Student: The target is a DUF1203 domain-containing protein from Streptomyces, and the design is a 66-residue minibinder. What surface does it cover?

Target: MRRADDAGRPPVPVTDEEGGAPLRCCLRRSEPGESIVLVSYAPLRRWAAATGADPGPYDEQGPVFVHARKCAGPAGAELPFTGARRVVRRYSAAGHILGGRLVEDPDGFDAAFAEAFADPEVSLVHVRAVEYGCFLYEVRRG

Starting binder: GLTADEYDRLKDYLKYLYDDDEEYEIIGISEERVRGNILLARATAVDEDGDEVTVPIFYYRPDADQ

Modelled complex:
């Protein structure tokens, strides 16, 4: 168990009695009874540290759920968390926001990613929840 | 394959997710097409006790076979 999350707080495992938490380690929703933890996570900051970018005021962190124990990762190769509308947010190589697009249904993701990565300034995409704005996953140009 | 920077980021992500005092060794990487030009890379790592974990990364790669 990590000692401190990206906000400097020790993670505290809990049993997820209801299930349904979006888990970023395996990209599925938890089942009732799983041991999970809610942590503050700064994906743009971590990406920027690896690439040498300095996002400055565009940096952000927020809550994500992960398993409390080591996880085998996703079972299949499918886009995660497609049961609701999502924002595809575009970032430059400097880590600055270039814009975003609402994807209202799962069939729209191919077009949204193609539109984003057709712009050569885009290095990174975040997929985020709409209502709470939470980070779900990233897609890198690669 | 992953670059050296991508490899180091995966190690840092594993320490973030599970235990920042443990050492991890990336032992394998596999890639699969998800849909369109999106690929999922799975990096498998081993902790100091020999237990395996897997970390997902998505890439957009327009040159993927159709």
């Amino acid at each position: 168990m990590r000692r401190a999350d990206d906000a400097g707080r020790p993670p505290v495992p809990v049993t997820d009695e209801e299930g349904g938490a979006p888990l970023r380690c395996c990209l599925r929703r938890s089942e009732p009874g799983e041991s999970i933890v809610l942590v503050s996570y700064a994906p743009l900051r971590r990406w920027a540290a690896a690439t040498g970018a300095d996002p400055g005021p565009y940096d952000e962190q927020g809550p994500v759920f992960v398993h409390a124990r080591k996880c085998a990762g996703p079972a299949g190769a499918e886009l995660p968390f497609t049961g609701a509308r999502r924002v595809v947010r575009r970032y430059s190589a400097a880590g600055h926001i270039l814009g975003g697009r609402l994807v209202e249904d799962p069939d729209g993701f191919d077009a949204a990613f193609a539109e984003a990565f057709a712009d050569p300034e885009v290095s990174l995409v975040h997929v985020r929840a709409v209502e709470y704005g939470c980070f779900l996953y990233e897609v890198r140009r690669g | 394959g992953l670059t050296a920077d991508e490899y180091d980021r995966l190690k840092d992500y594993l320490k973030y997710l599970y235990d920042d005092d443990e050492e991890y060794e990336i032992i394998g990487i596999s890639e699969e097409r998800v849909r369109g030009n999106i690929l999922l890379a799975r990096a498998t790592a081993v902790d100091e006790d020999g237990d395996e974990v897997t970390v997902p990364i998505f890439y957009y790669r327009p040159d993927a076979d159709q």

Tutor: A broad one. The binder's first helix lies against the target's V39, Y41, R46 and V66. Its strands follow the target loop from K70 to P80, reach F113 on a helix, and pair with the backbone at R140 and G142. Nothing here is measured: structures and outcomes alike are computed.

Student: The first round is R35->D. On the binder's first strand, R35 touches the target's L79, hydrogen-bonds to the P106 backbone and forms a salt bridge with D110. Does the mutation make the binder stick better?

Tutor: No, predicted binding stays roughly where it was. Aspartate keeps only the L79 contact, which suggests that arginine's polar links are dispensable here. The starting sequence remains our working design.

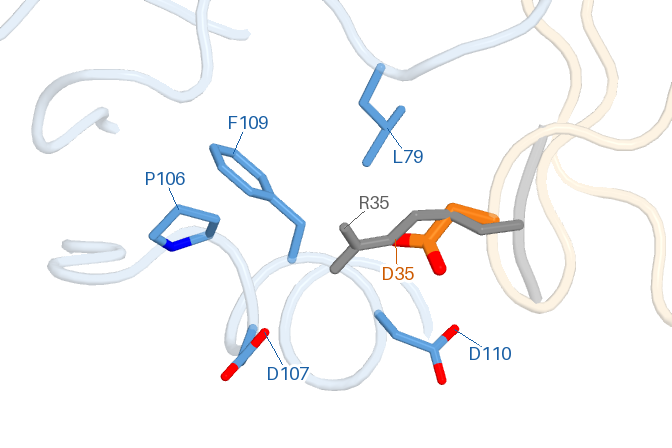
R35->D near the target's L79, P106 and D110, with the old side chain gray, the new one orange and target residues blue. Here and below, any dashes link polar atoms that lie close in one sampled model; the text follows the consensus of the predictions, so the two can differ.

Student: In the first helix, L17 rests against the target's V66. Is L17->F likely to make the binder stickier?

Tutor: Yes, it is predicted to be stickier. Phenylalanine keeps V66 and also reaches the target's V39, Y41 and V64, while binder Y16 gains a hydrogen bond to the target's D6 backbone. The larger ring probably fills this hydrophobic patch more completely. F17 joins the working design.

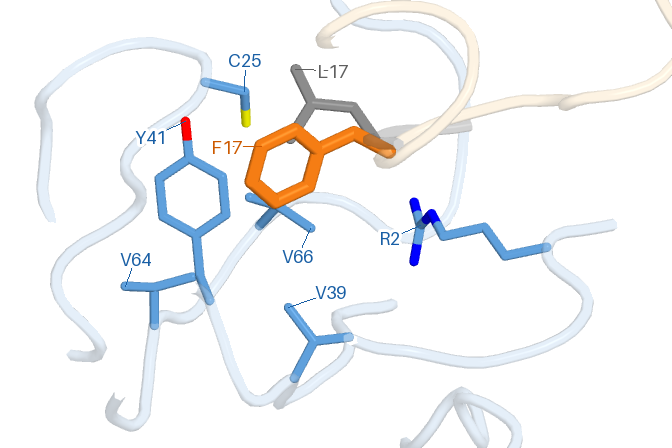
L17->F beside the target's V39, Y41, V64 and V66.

Student: I38, on the second strand, touches the target's F113. Does I38->L increase binding, decrease it or leave it unchanged?

Tutor: It is essentially unchanged in the prediction. Leucine touches the target's F113 and V139, but binder R9 loses its salt bridge to the target's E138, and binder R61 its hydrogen bond to G142. These changes may offset each other. I38 stays.

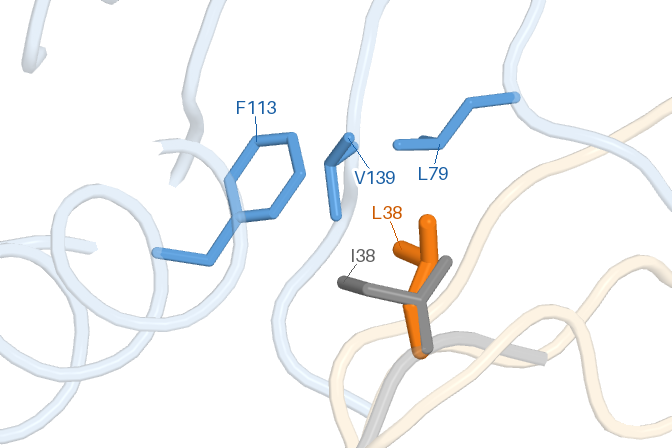
I38->L among the target's L79, F113 and V139.

Student: E22, in a binder loop, forms a salt bridge with the target's K70. Gain, loss or no change from E22->D?

Tutor: A predicted loss. The salt bridge survives, yet binder D12 loses its pairing with the target's R46, and binder Y16 its contacts with D5 and D6. Perhaps the shorter acid reaches K70 only by shifting the nearby helix. We keep E22.

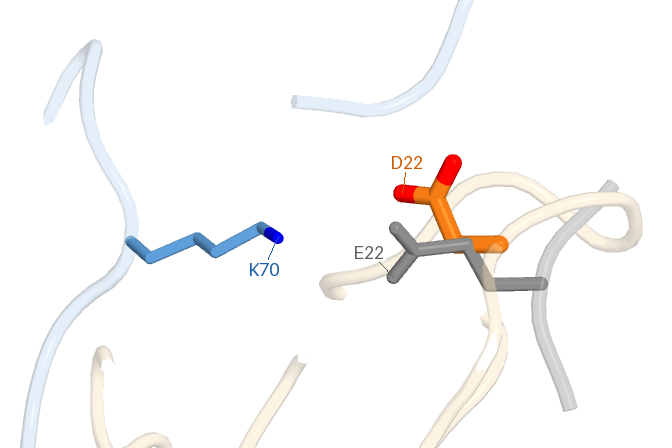
E22->D next to the target's K70.

Student: On the third strand, T54 pairs backbone to backbone with the target's C71, hydrogen-bonds to the A72 backbone and touches A72 and G73. What is the expected outcome of T54->L?

Tutor: Binding is likely impaired relative to the working design. Leucine's backbone pairs with the target's A72 instead, and binder V34 and L40 lose packing farther along that loop. Threonine's small size and hydroxyl probably help hold the pairing in register, so it stays.

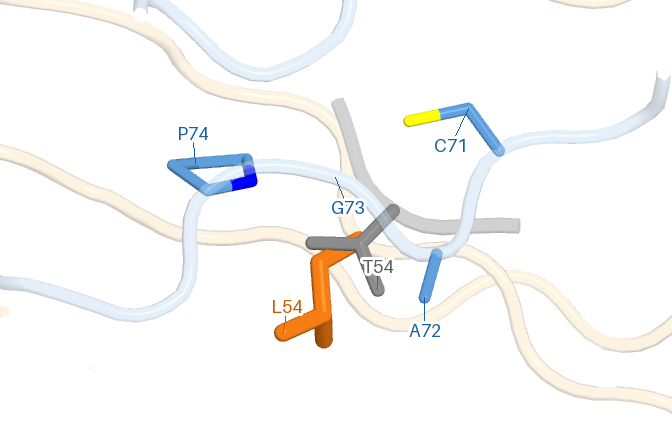
T54->L along the target's C71, A72, G73 and P74.

Student: R42, on the second strand, hydrogen-bonds to the backbone of the target's P74 and G76. Does R42->F improve binding?

Tutor: No, predicted binding is far worse. The ring lies against the target's P74 and A77 but cannot donate hydrogen bonds, and binder V34 and L40 again lose contacts. The loop's exposed carbonyls seem to need a donor more than a greasy neighbor. R42 is retained.

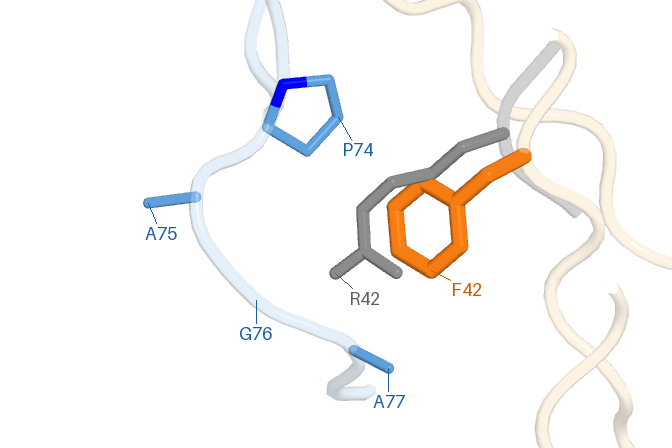
R42->F by the target's P74, A75, G76 and A77.

Student: In the first helix, R9 forms a salt bridge with the target's E138 and sits near the like-charged R140. Is R9->K likely to be stickier?

Tutor: Yes, the prediction is stickier. Lysine has the same salt bridge and the same positive neighbor, so the contacts do not explain the improvement. A slimmer side chain might sit more comfortably beside the target's R140, but that is a guess. The working design now carries L17->F/R9->K.

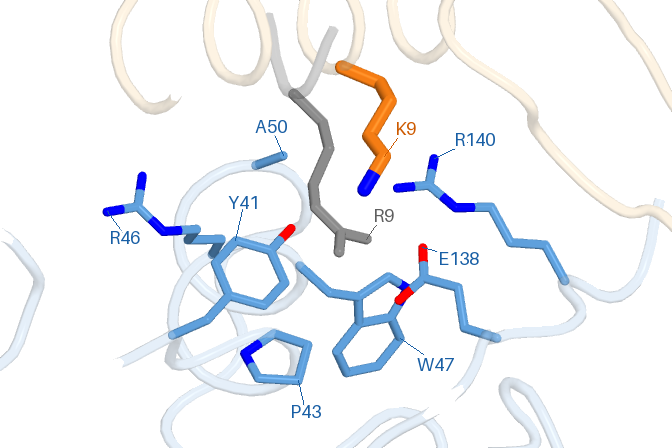
R9->K near the target's R46, E138 and R140.

Student: L40, on the second strand, lies against the target's P74. How would you classify binding after L40->Q?

Tutor: Decreased, by prediction. Glutamine touches the target's A77 instead, and binder T54 switches its backbone pairing from the target's C71 to A72. A nonpolar side chain against the proline ring probably helps seat this loop. We keep L40.

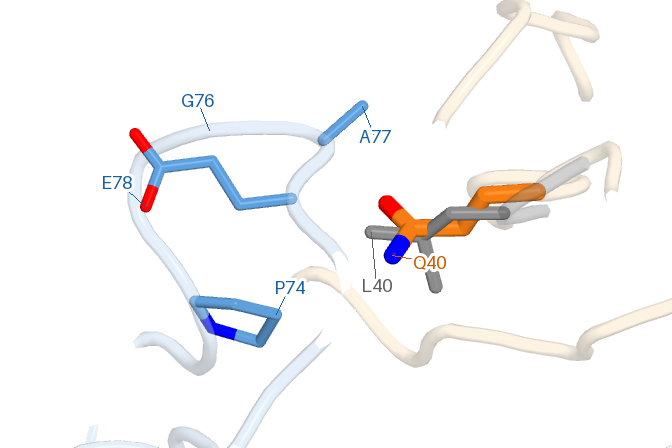
L40->Q beside the target's P74, G76, A77 and E78.

Student: E6, in the first helix, has no persistent contact with the target. Gain, loss or no change from E6->Q?

Tutor: No appreciable change is predicted. Glutamine finds no lasting partner either, so this charge seems to matter little at the interface. E6 stays.

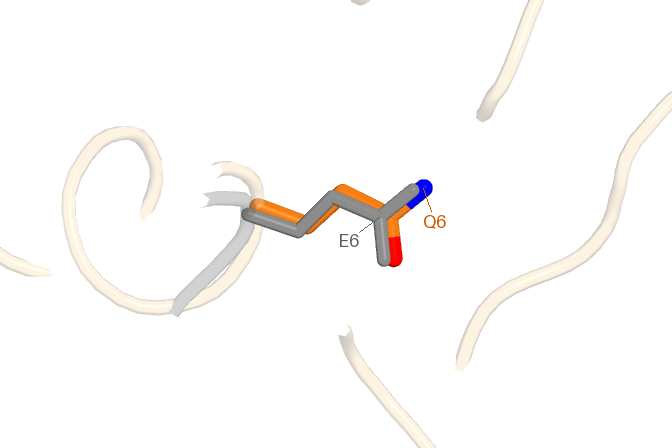
E6->Q, with no target residue close enough to be drawn.

Student: I38 still touches the target's F113. What is expected from I38->L now that the working design has K9?

Tutor: This time binding is likely impaired. Leucine touches the target's V139 but no longer F113, whereas earlier it reached both. Losing the aromatic partner may be the cost, though it is unclear how K9 would influence that. A mutation that is neutral in one sequence need not be in another. I38 remains.

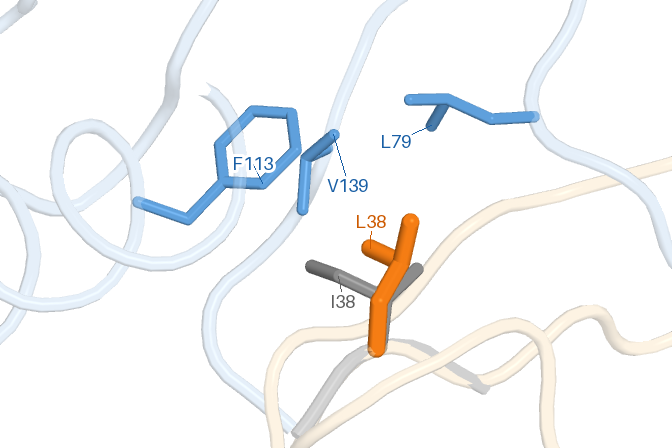
I38->L in the K9 design, with the target's L79, F113 and V139.

Student: K9 pairs with the target's E138, close to R140. Does K9->Y make the binder stick better?

Tutor: No, modelled binding is about level. Tyrosine gives up the salt bridge and lies against the target's R140, while binder F17 picks up the target's V39 and V64. Packing may compensate for the lost ion pair, so a positive charge does not look essential here. We keep K9.

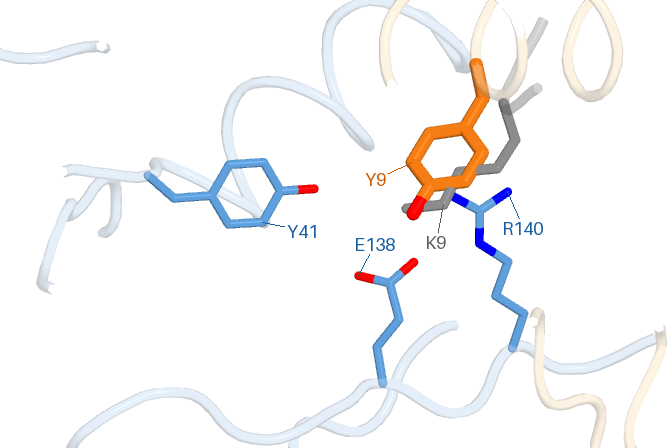
K9->Y near the target's Y41, E138 and R140.

Student: Y24, in a binder loop, only grazes the target's K70. Is Y24->E likely to be stickier?

Tutor: No, it is predicted to be much the same. Glutamate also just brushes the target's K70, and binder E22 loses its salt bridge to that lysine. With binder D47 nearby too, another acid may have little to add. Y24 stays.

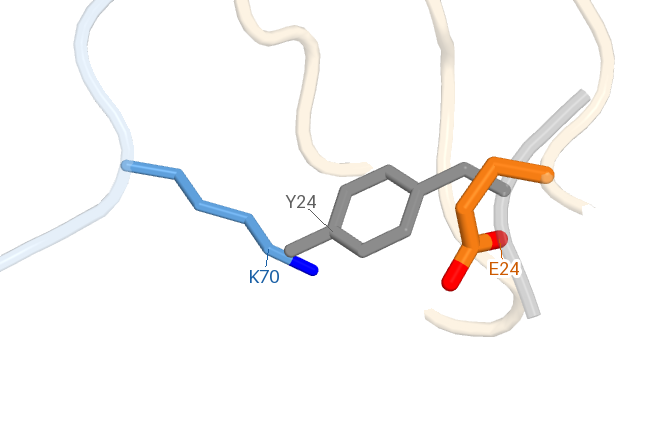
Y24->E next to the target's K70.

Student: F17 currently sits against the target's Y41 and V66. Is binding increased, decreased or unchanged by F17->L?

Tutor: The predicted binding is decreased. Leucine makes only glancing contact with the target's R2 and V66, and the salt bridges from binder K9 and D12 disappear. This reversal supports the idea that the ring anchors the helix. F17 is kept.

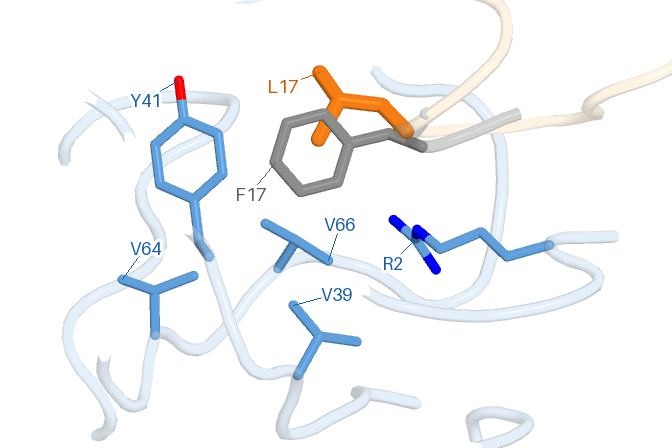
F17->L among the target's R2, V39, Y41, V64 and V66.

Student: R61, just past the third strand, touches the target's terminal G142 and hydrogen-bonds to its backbone. Gain, loss or no change from R61->Q?

Tutor: A loss, as computed. Glutamine has no stable contact with the target. Arginine's reach and positive charge plausibly suit the end of the chain, where a free carboxylate would lie. We keep R61.

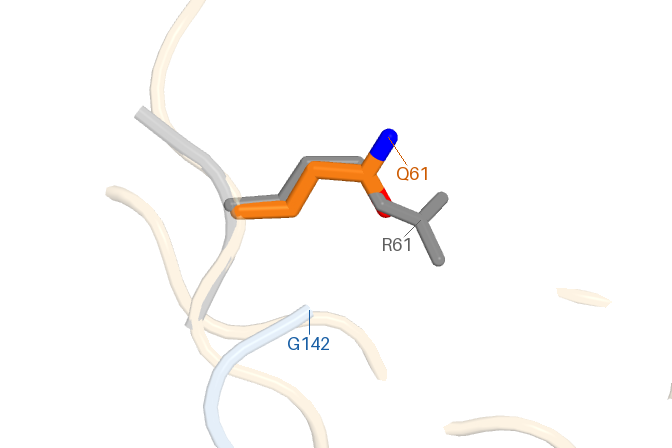
R61->Q beside the target's G142.

Student: R35 still touches the target's L79, bonds to the P106 backbone and pairs with D110. What is the expected outcome of R35->H?

Tutor: Binding is likely impaired, and by a large margin. Histidine keeps the target's L79 and hydrogen-bonds to D110, while binder R61 loses G142 and binder Y16 its bond to the target's D6. Losing the salt bridge is not a sufficient explanation, because aspartate was tolerated, albeit in the starting sequence. The ring may disturb the wider fit, but the cause is uncertain. R35 stays.

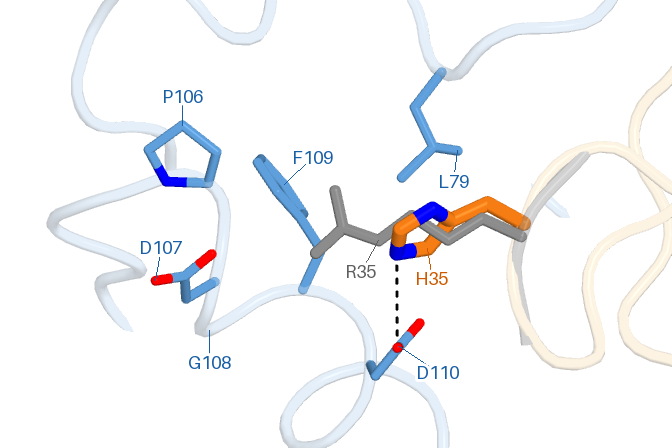
R35->H near the target's L79, P106 and D110.

Student: D19, in the loop after the first helix, scarcely reaches the target's M1. Does D19->F improve binding?

Tutor: No, it makes predicted binding worse. Phenylalanine finds the target's A4, D5 and V39, but binder K9 and D12 lose their salt bridges to E138 and R46. Making room for the ring apparently displaces the helix, costing more than the new packing brings. D19 remains.

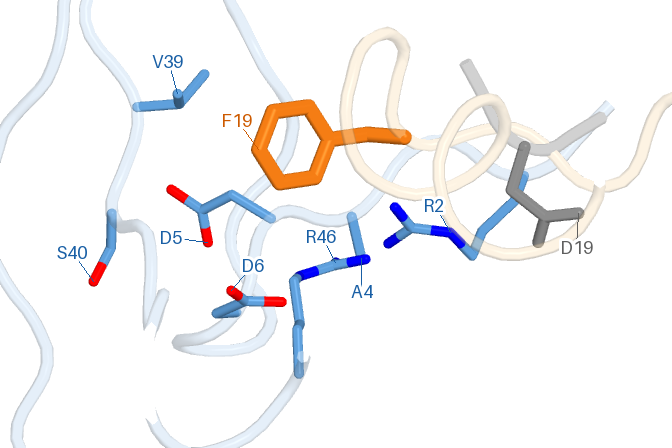
D19->F near the target's A4, D5 and V39, with the old binder laid onto the new pose.

Student: D12, in the first helix, forms a salt bridge with the target's R46. Is D12->N likely to be stickier?

Tutor: No, it is expected to be less sticky. Asparagine loses the bridge and merely skims the target's A50, and binder Y16 loses its contact with the target's D5 and its hydrogen bond to D6. Since the two side chains are similar in size, charge is the likely difference. We keep D12.

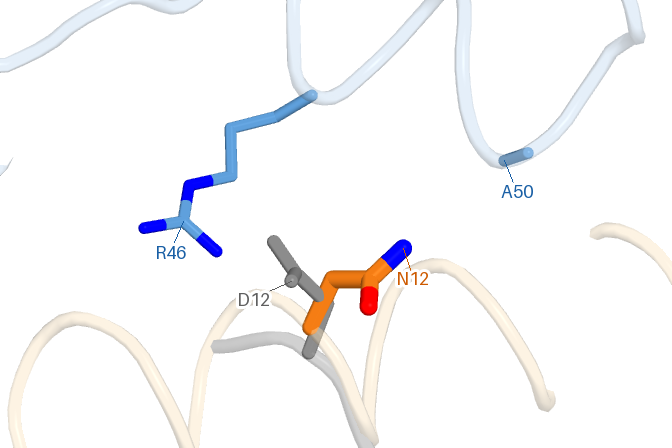
D12->N by the target's R46 and A50.

Student: Which design comes out best overall?

Tutor: The one carrying R9->K/L17->F. Its predicted binding is far better than that of the start, and its interface is modelled with confidence.

Final binder: GLTADEYDKLKDYLKYFYDDDEEYEIIGISEERVRGNILLARATAVDEDGDEVTVPIFYYRPDADQ

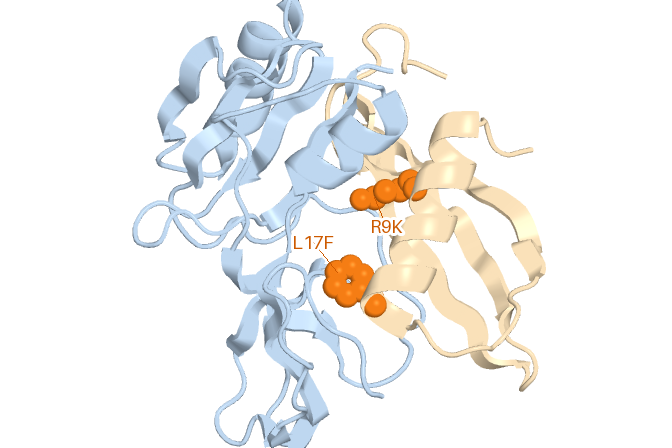
The whole final complex, with the target pale blue, the binder pale orange and the side chains that differ from the start as orange spheres.

Student: So what does this target want from a binder?

Tutor: On the helix, the predictions favor phenylalanine at binder position 17 against the target's Y41 and V66, and an acid at 12 facing R46. At binder position 9, lysine does better than arginine, and tyrosine about as well as lysine.

Along the target's K70 to P80 loop, they favor the binder's longer acid E22, small polar T54, nonpolar L40 and hydrogen-bond donor R42. Elsewhere, binder I38 suits the target's F113, and binder R61 suits the chain end. Binder Y16, F58 and Y60 also form extensive modelled contacts, though no round tests them.

The predictions argue against histidine at binder position 35, and against bulky hydrophobic replacements at 19, 42 and 54. A new local contact is a poor bargain when it comes with lost hydrogen bonds and salt bridges elsewhere in the interface.